Substitutions in a minibinder against Centromere protein J

A phenylalanine on one of the target's strands has three binder side chains gathered around it. It belongs to a Centromere protein J C-terminal domain-containing protein from Deuterostomia, and our 87-residue minibinder starts with its first helix across these strands. Every structure and binding effect here is a computational prediction, not a measurement.

Target: NTYSNLFSTEKHFPDGRKEITFPDQTIKNLFPDGQEESIFPDGTIVRVQRDGNKIIEFNNGQRELHTAQFKRREYPDGTVKTVYTNGHQETKYTSGRIRVKDKDGNVLMDTKL

Starting binder: GFLEWVKLRIDLAEYAVAPEFFPDDASPEIEQAKKDFDKAEKKVEKALKKAEKDGSEKNLKEALKRLKAYRDANAKLVKLIEAQEKQ

Co-folded model of the target and the binder:
């Protein structure tokens, strides 16, 4: 078992990018503009933007965005779920149906009704 | 290093099972798997903090053990959520 950083490597590129390879082949890129990217062996990619926003691209086609105001998950079928800082949850279906719940799960709006 | 890698794996698992995006009608099995995952998360975080203070072989092995259990709990939870969503 590896329990030290003996096998991690760091490469420096002419454009200022740094690449760190971890023992499981996870790759972390540090870009000169302050962005970061982690590429996991299962294909998942996590990007951290300079402003702190995060974009997660899952290997199942789902995509998630984190901002200071909300977290949003986009599903492969086109469904979009957004959770706001006040705890409200919005689901927007491909049919056009919109469902909003409060932080306790009470339905505040559902255009299907 | 090793500890940084452990932290990356913890972050990834948290993103994959963000509770805000659970199915509206999560089954009791999903709810139990979520509780198991949360418990495993606390244990790996505790082991990581200890290994950061004291990088002894004992503490590194404990962190690795807890990381494995955490990843297994995460995988089970994700699989159950995906199976329910396909229904």
């Amino acid at each position: 078992n590896t329990y030290s950083n003996l096998f991690s490597t760091e490469k420096h590129f002419p454009d200022g990018r740094k690449e760190i390879t971890f023992p499981d082949q996870t790759i972390k890129n540090l870009f000169p503009d302050g962005q970061e990217e982690s590429i996991f062996p299962d294909g998942t990619i996590v990007r951290v933007q300079r402003d702190g926003n995060k974009i997660i691209e899952f290997n199942n086609g789902q995509r998630e965005l984190h901002t200071a105001q909300f977290k949003r998950r986009e599903y492969p079928d086109g469904t979009v779920k957004t959770v706001y800082t006040n705890g409200h949850q919005e689901t927007k279906y491909t049919s056009g149906r919109i469902r909003v719940k409060d932080k306790d799960g009470n339905v505040l709006m559902d255009t299907k009704l | 290093g090793f500890l940084e890698w452990v932290k990356l794996r913890i972050d990834l698992a948290e993103y994959a099972v963000a509770p805000e995006f659970f199915p509206d009608d999560a089954s009791p099995e999903i709810e139990q798997a979520k509780k198991d995952f949360d418990k495993a998360e606390k244990k790996v975080e505790k082991a990581l903090k200890k290994a950061e203070k004291d990088g002894s072989e004992k503490n590194l092995k404990e962190a690795l053990k807890r990381l494995k259990a955490y990843r297994d709990a995460n995988a089970k939870l994700v699989k159950l959520i995906e199976a329910q969503e396909k229904q």

That phenylalanine is target F22, met by binder E4, W5 and L8. Farther along, binder L12 and Y15 lie against more nonpolar residues, and the following loop reaches a lysine- and arginine-rich patch. Each variant is built from the current lead and compared with it, beginning with this design.

The F2→L variant and the starting binder bind about equally: true or false?

Result: False; the variant is predicted to bind better and becomes the current lead. F2, early in the first helix, has no stable contact, whereas leucine rests against target F7. The smaller, more flexible side chain may settle there more easily.

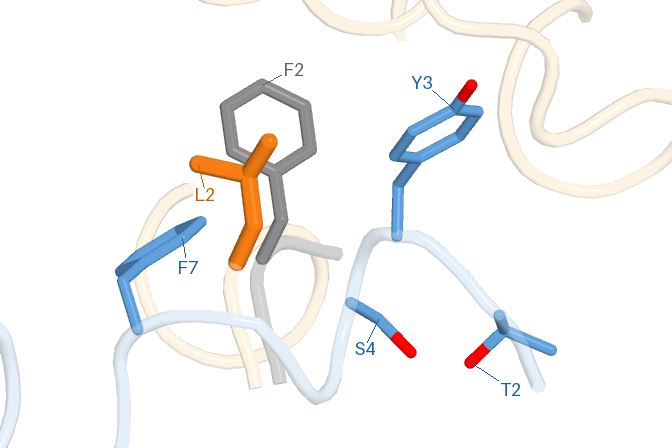
F2→L near target F7, with the old side chain in gray, the new one in orange and target residues in blue. Throughout, dashed lines are the polar contacts of just the one model drawn; some don't hold up in repeat predictions, and the text doesn't count them.

Does W5→H weaken or strengthen the binder's grip?

Result: Neither; the predicted grip is essentially unchanged, and W5 stays. In the first helix, tryptophan lies against target F22 and D24 and hydrogen-bonds to the latter. Histidine keeps no lasting contact, so the contacts do not explain the tie.

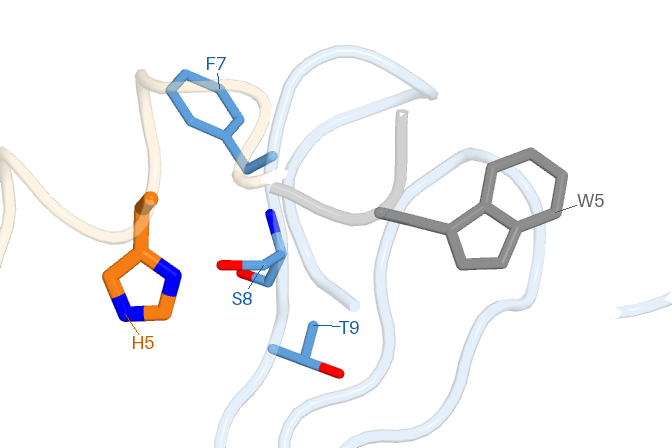
W5→H near target F7, S8 and T9, with the old binder laid onto the new pose.

Is A16→Q a neutral change for binding?

Result: No, it is predicted to be beneficial, and Q16 joins the current lead. Alanine, late in the first helix, only grazes target F58 and R73. Glutamine is long enough to lie against F58, probably covering more of that ring.

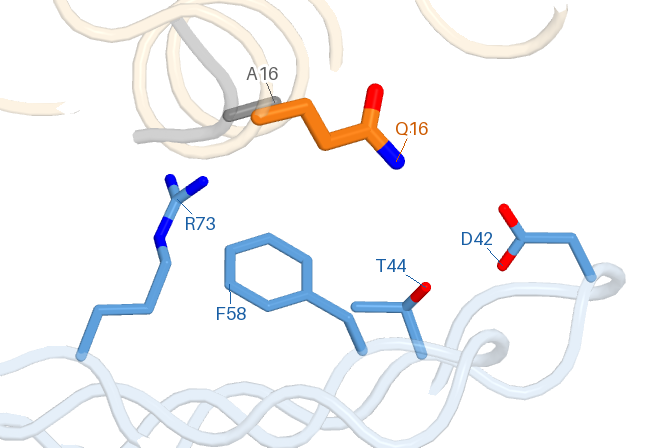
A16→Q with target D42, T44, F58 and R73.

How would you summarise the binding consequence of F21→H?

Result: Greatly reduced predicted binding, so F21 stays. This loop phenylalanine nestles among target E64, K71, R72, R73, K81 and V83, while histidine retains only V83. Lysine and arginine have long nonpolar stems beneath their charges, which likely suit a hydrophobic ring better than a smaller, polar one.

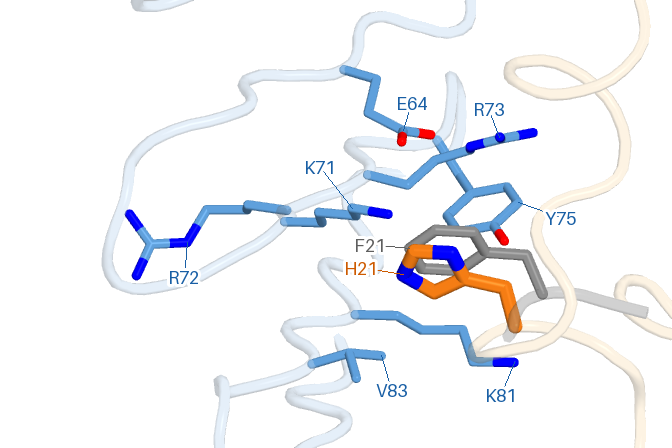
F21→H among target E64, K71, R72, R73, K81 and V83.

The E20→F variant and the current lead bind about equally: true or false?

Result: False; predicted binding is far worse, and E20 stays. This loop glutamate forms a salt bridge with target K71 and leans on both K71 and V83. Phenylalanine merely brushes target Q89, and binder F21 loses target K71 and R72. The damage seems to spread to the neighbouring ring.

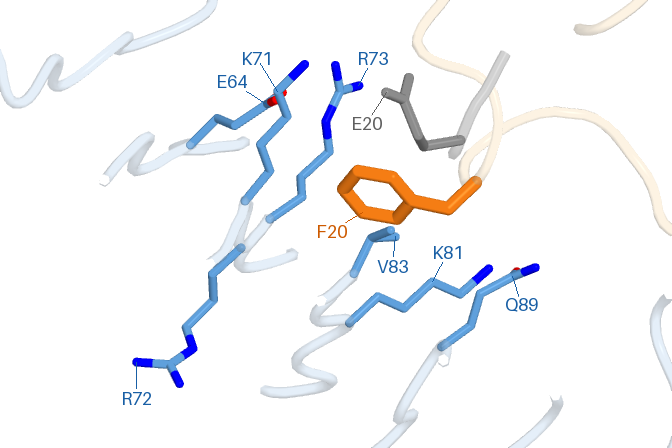
E20→F with target K71, R72, V83 and Q89.

Would you expect L2→Y to loosen or tighten the hold?

Result: It loosens the predicted hold, and L2 stays. Both side chains meet target F7, and binder Q16 even gains a hydrogen bond to target D42. The contacts offer no clear reason for the decline.

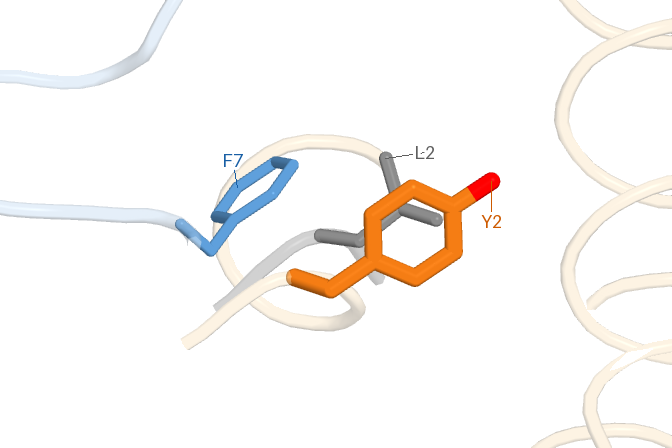
L2→Y beside target F7.

Is E20→W neutral as far as binding goes?

Result: Yes, it is predicted to be neutral, and the current lead stands. Tryptophan gives up the salt bridge but lies against target E64, H66, K71 and V83 and hydrogen-bonds to E64. Binder Q16 trades target F58 for a hydrogen bond to D42, and binder F21 trades target E64 for T82. Gains and losses may cancel. Unlike phenylalanine, both glutamate and tryptophan offer a polar bond and stay on K71 and V83.

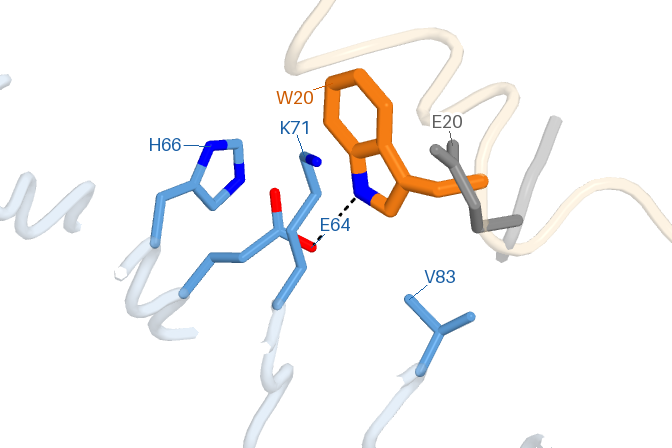
E20→W with target E64, H66, K71 and V83.

What, in short, does W5→R do to binding?

Result: Predicted binding falls sharply, so W5 stays. The binder adopts a different pose, with arginine on target F7 instead of tryptophan's F22, P23 and D24. Since histidine is tolerated without those contacts, their loss alone is a poor explanation. The long, charged side chain may itself favor the other pose.

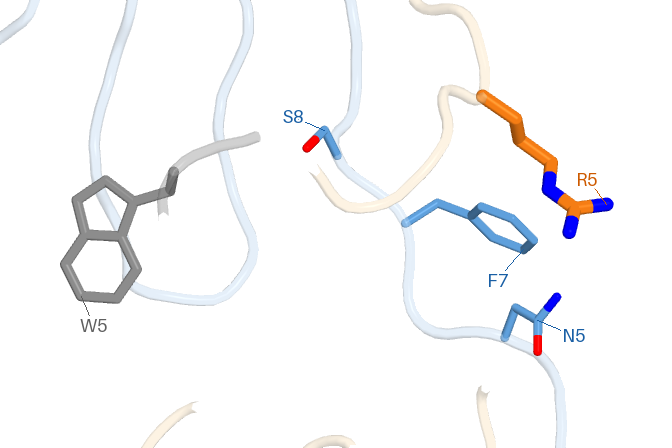
W5→R near target N5, F7 and S8, with the old binder laid onto the new pose.

A variant with both Q16→R and F21→P binds about as well as the current lead: true or false?

Result: False; it is predicted to bind far worse, and neither substitution is kept. No reliable pose emerges to compare with Q16 on target F58 or F21 among its many partners. Proline removes the ring and constrains the loop, while arginine adds positive charge near target R73. Either could contribute.

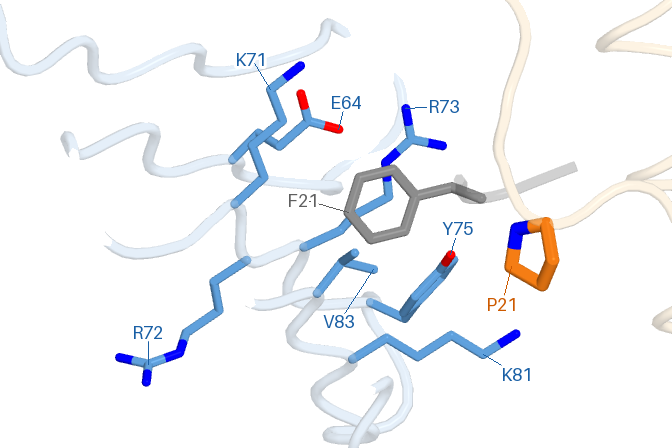
F21→P near target E64, K71, R73 and V83, with the variant laid onto the earlier design's pose.

Does G1→L make the grip weaker or stronger?

Result: Much weaker, by prediction, so G1 stays. At the binder's tip, both residues only skim target S8 and F22, but the variant loses the contact between binder L2 and target F7. Added bulk may disturb how the helix begins, though so small a contact change hardly explains the drop.

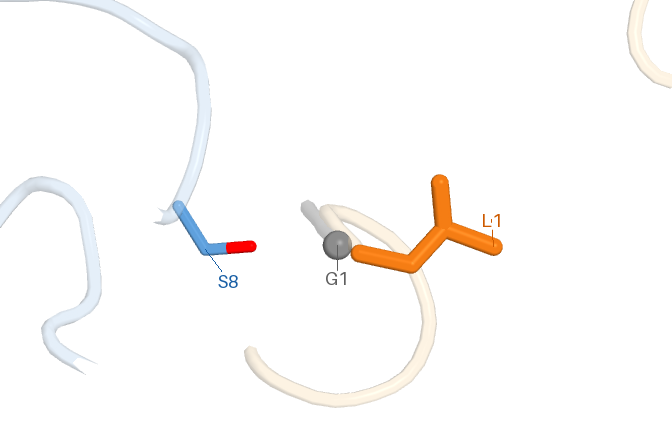
G1→L beside target S8.

Are L2→F and Q32→K, taken together, neutral?

Result: Yes, predicted binding is about the same, and neither is kept. Position 32, in the second helix, has no lasting contact as either residue. Phenylalanine now meets target F7 as leucine does, binder W5 also reaches F7, and binder Q16 hydrogen-bonds to target D42. The substitutions cannot be separated, but leucine's earlier advantage may depend on its surroundings.

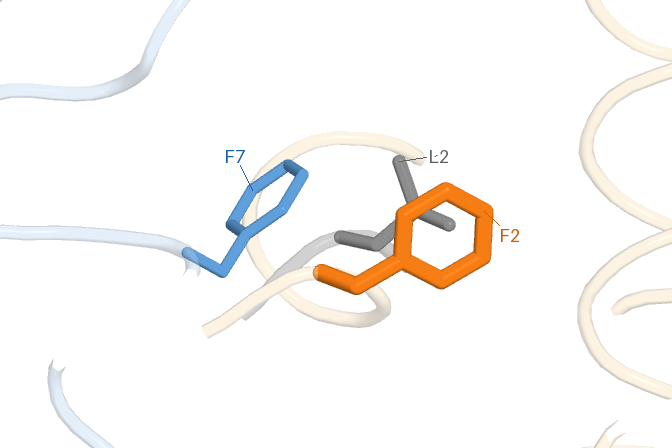
L2→F beside target F7.

How would you sum up the effect of L8→H?

Result: Greatly reduced predicted binding, and L8 stays. This first-helix leucine sits against target F22 and F40. Histidine keeps F40 and hydrogen-bonds to target S38, but the pose shifts: binder E4, L12 and Y15 lose target F22, T44 and V46 respectively. New third-helix contacts with target Q62 and Y75 do not compensate. A polar ring appears ill-suited to this greasy spot.

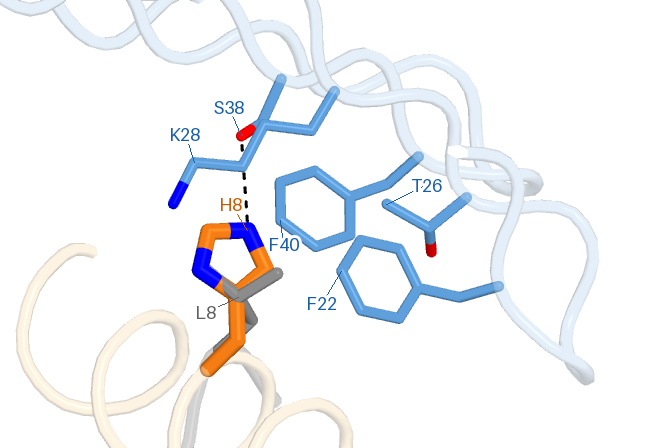
L8→H with target F22, S38 and F40.

The Y15→K variant and the current lead bind about equally: true or false?

Result: False; the variant is predicted to bind worse, and Y15 stays. From the first helix, tyrosine covers target V46, I56, F58 and H66 and hydrogen-bonds to K54. Lysine keeps only I56 and the backbone hydrogen bond to target R73, and it brings a like charge near K54. Binder L2, L8 and F21 also lose contacts, although binder L64 gains target L6. Lost coverage and repulsion probably both matter.

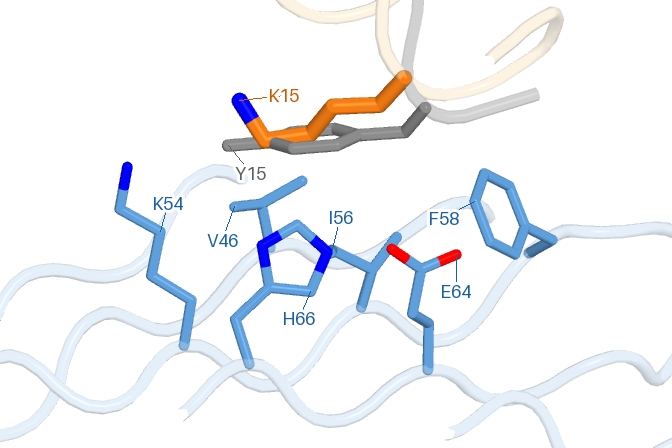
Y15→K with target V46, K54, I56, F58 and H66.

Will A75→E weaken or strengthen the hold?

Result: Neither; the predicted hold is essentially unchanged, and A75 stays. Neither residue engages the target from this third-helix position, so the added charge presumably has little to act on.

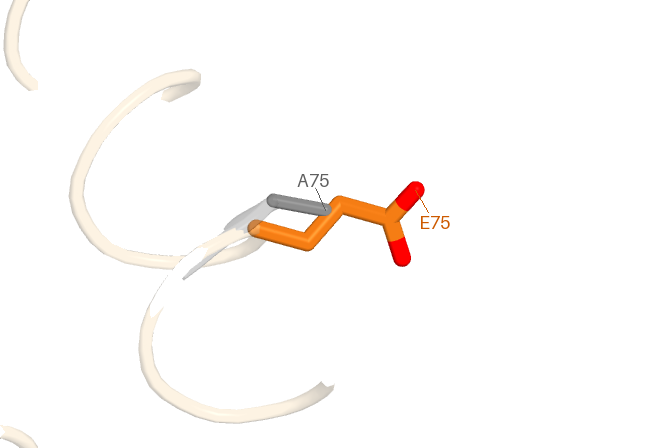
A75→E, with no target residue close enough to be drawn.

Is the pair D11→E and A18→M neutral for binding?

Result: No, it is predicted to be beneficial, and both enter the current lead. Position 11, in the first helix, has no stable contact before or after. In the loop, alanine has none either, but methionine reaches target H66 and K71. That flexible, nonpolar reach is a plausible cause, as is glutamate's greater liking for helices, and neither is tested alone.

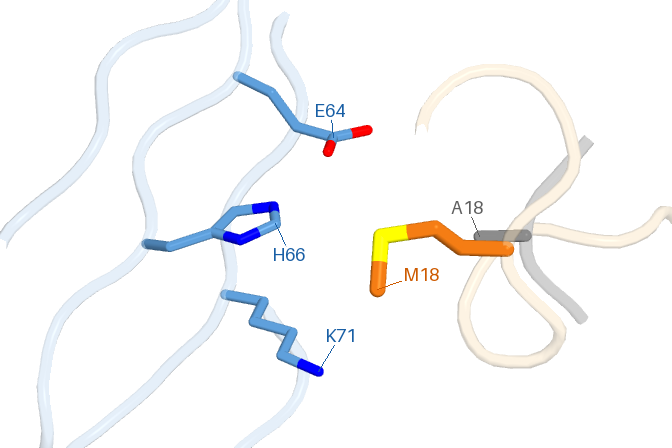
A18→M with target E64, H66 and K71.

What is the binding consequence of N74→D?

Result: Enhanced predicted binding, and D74 is carried forward. Neither asparagine nor aspartate makes a lasting target contact from this third-helix position, so contacts leave the gain unexplained. An effect on the binder's fold or overall charge is possible.

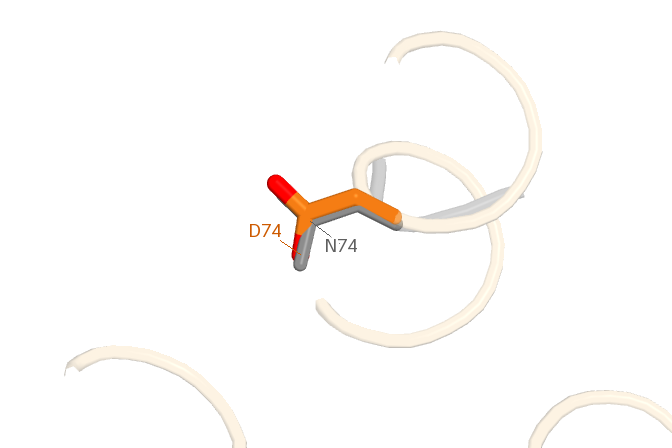
N74→D, with no target residue close enough to be drawn.

The E57→S variant and the current lead bind about equally: true or false?

Result: True, predicted binding is about equal, and E57 stays. This third-helix position holds no steady contact with either side chain, so removing its charge seems to cost little.

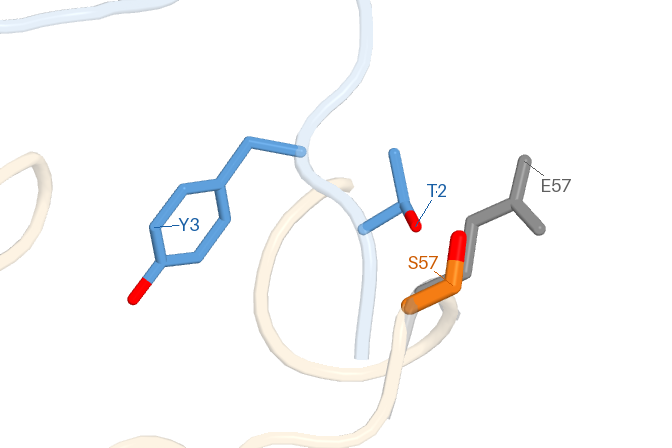
E57→S near target T2 and Y3.

The best design overall carries F2→L, D11→E, A16→Q, A18→M and N74→D. It is predicted to bind far better than the start, and its interface is modelled with confidence.

Final binder: GLLEWVKLRIELAEYQVMPEFFPDDASPEIEQAKKDFDKAEKKVEKALKKAEKDGSEKNLKEALKRLKAYRDADAKLVKLIEAQEKQ

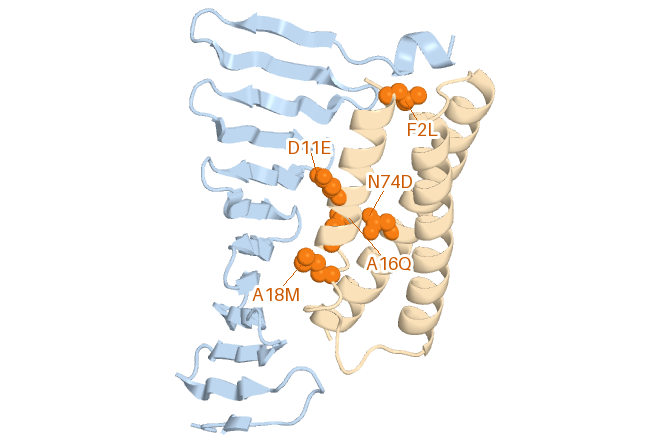
The final complex, with the target in pale blue, the binder in pale orange and side chains that differ from the start as orange spheres.

So what does this target want? The predictions favor a helix laying nonpolar side chains across its strands: binder L8 on target F22 and F40, L12 on target F40 and T44, and Y15 over target V46, I56 and F58, with a hydrogen bond to K54. Binder Q16 adds cover on F58. In the loop, they favor a hydrophobic ring at 21 and a residue at 20 that holds target K71 and V83 while making a polar bond. Methionine at 18, accompanied by E11, extends that surface.

Around this core, salt bridges that no substitution tests directly join binder E4 to target K28, binder R9 to target D24, and binder D24 to target K101. The predictions also favor G1, L2 and D74, although neither of the last two has a steady contact in the final model. They argue against leucine at 1, tyrosine at 2, arginine at 5, phenylalanine at 20, histidine at 8 or 21, and lysine at 15, where it faces the target's own positive charge.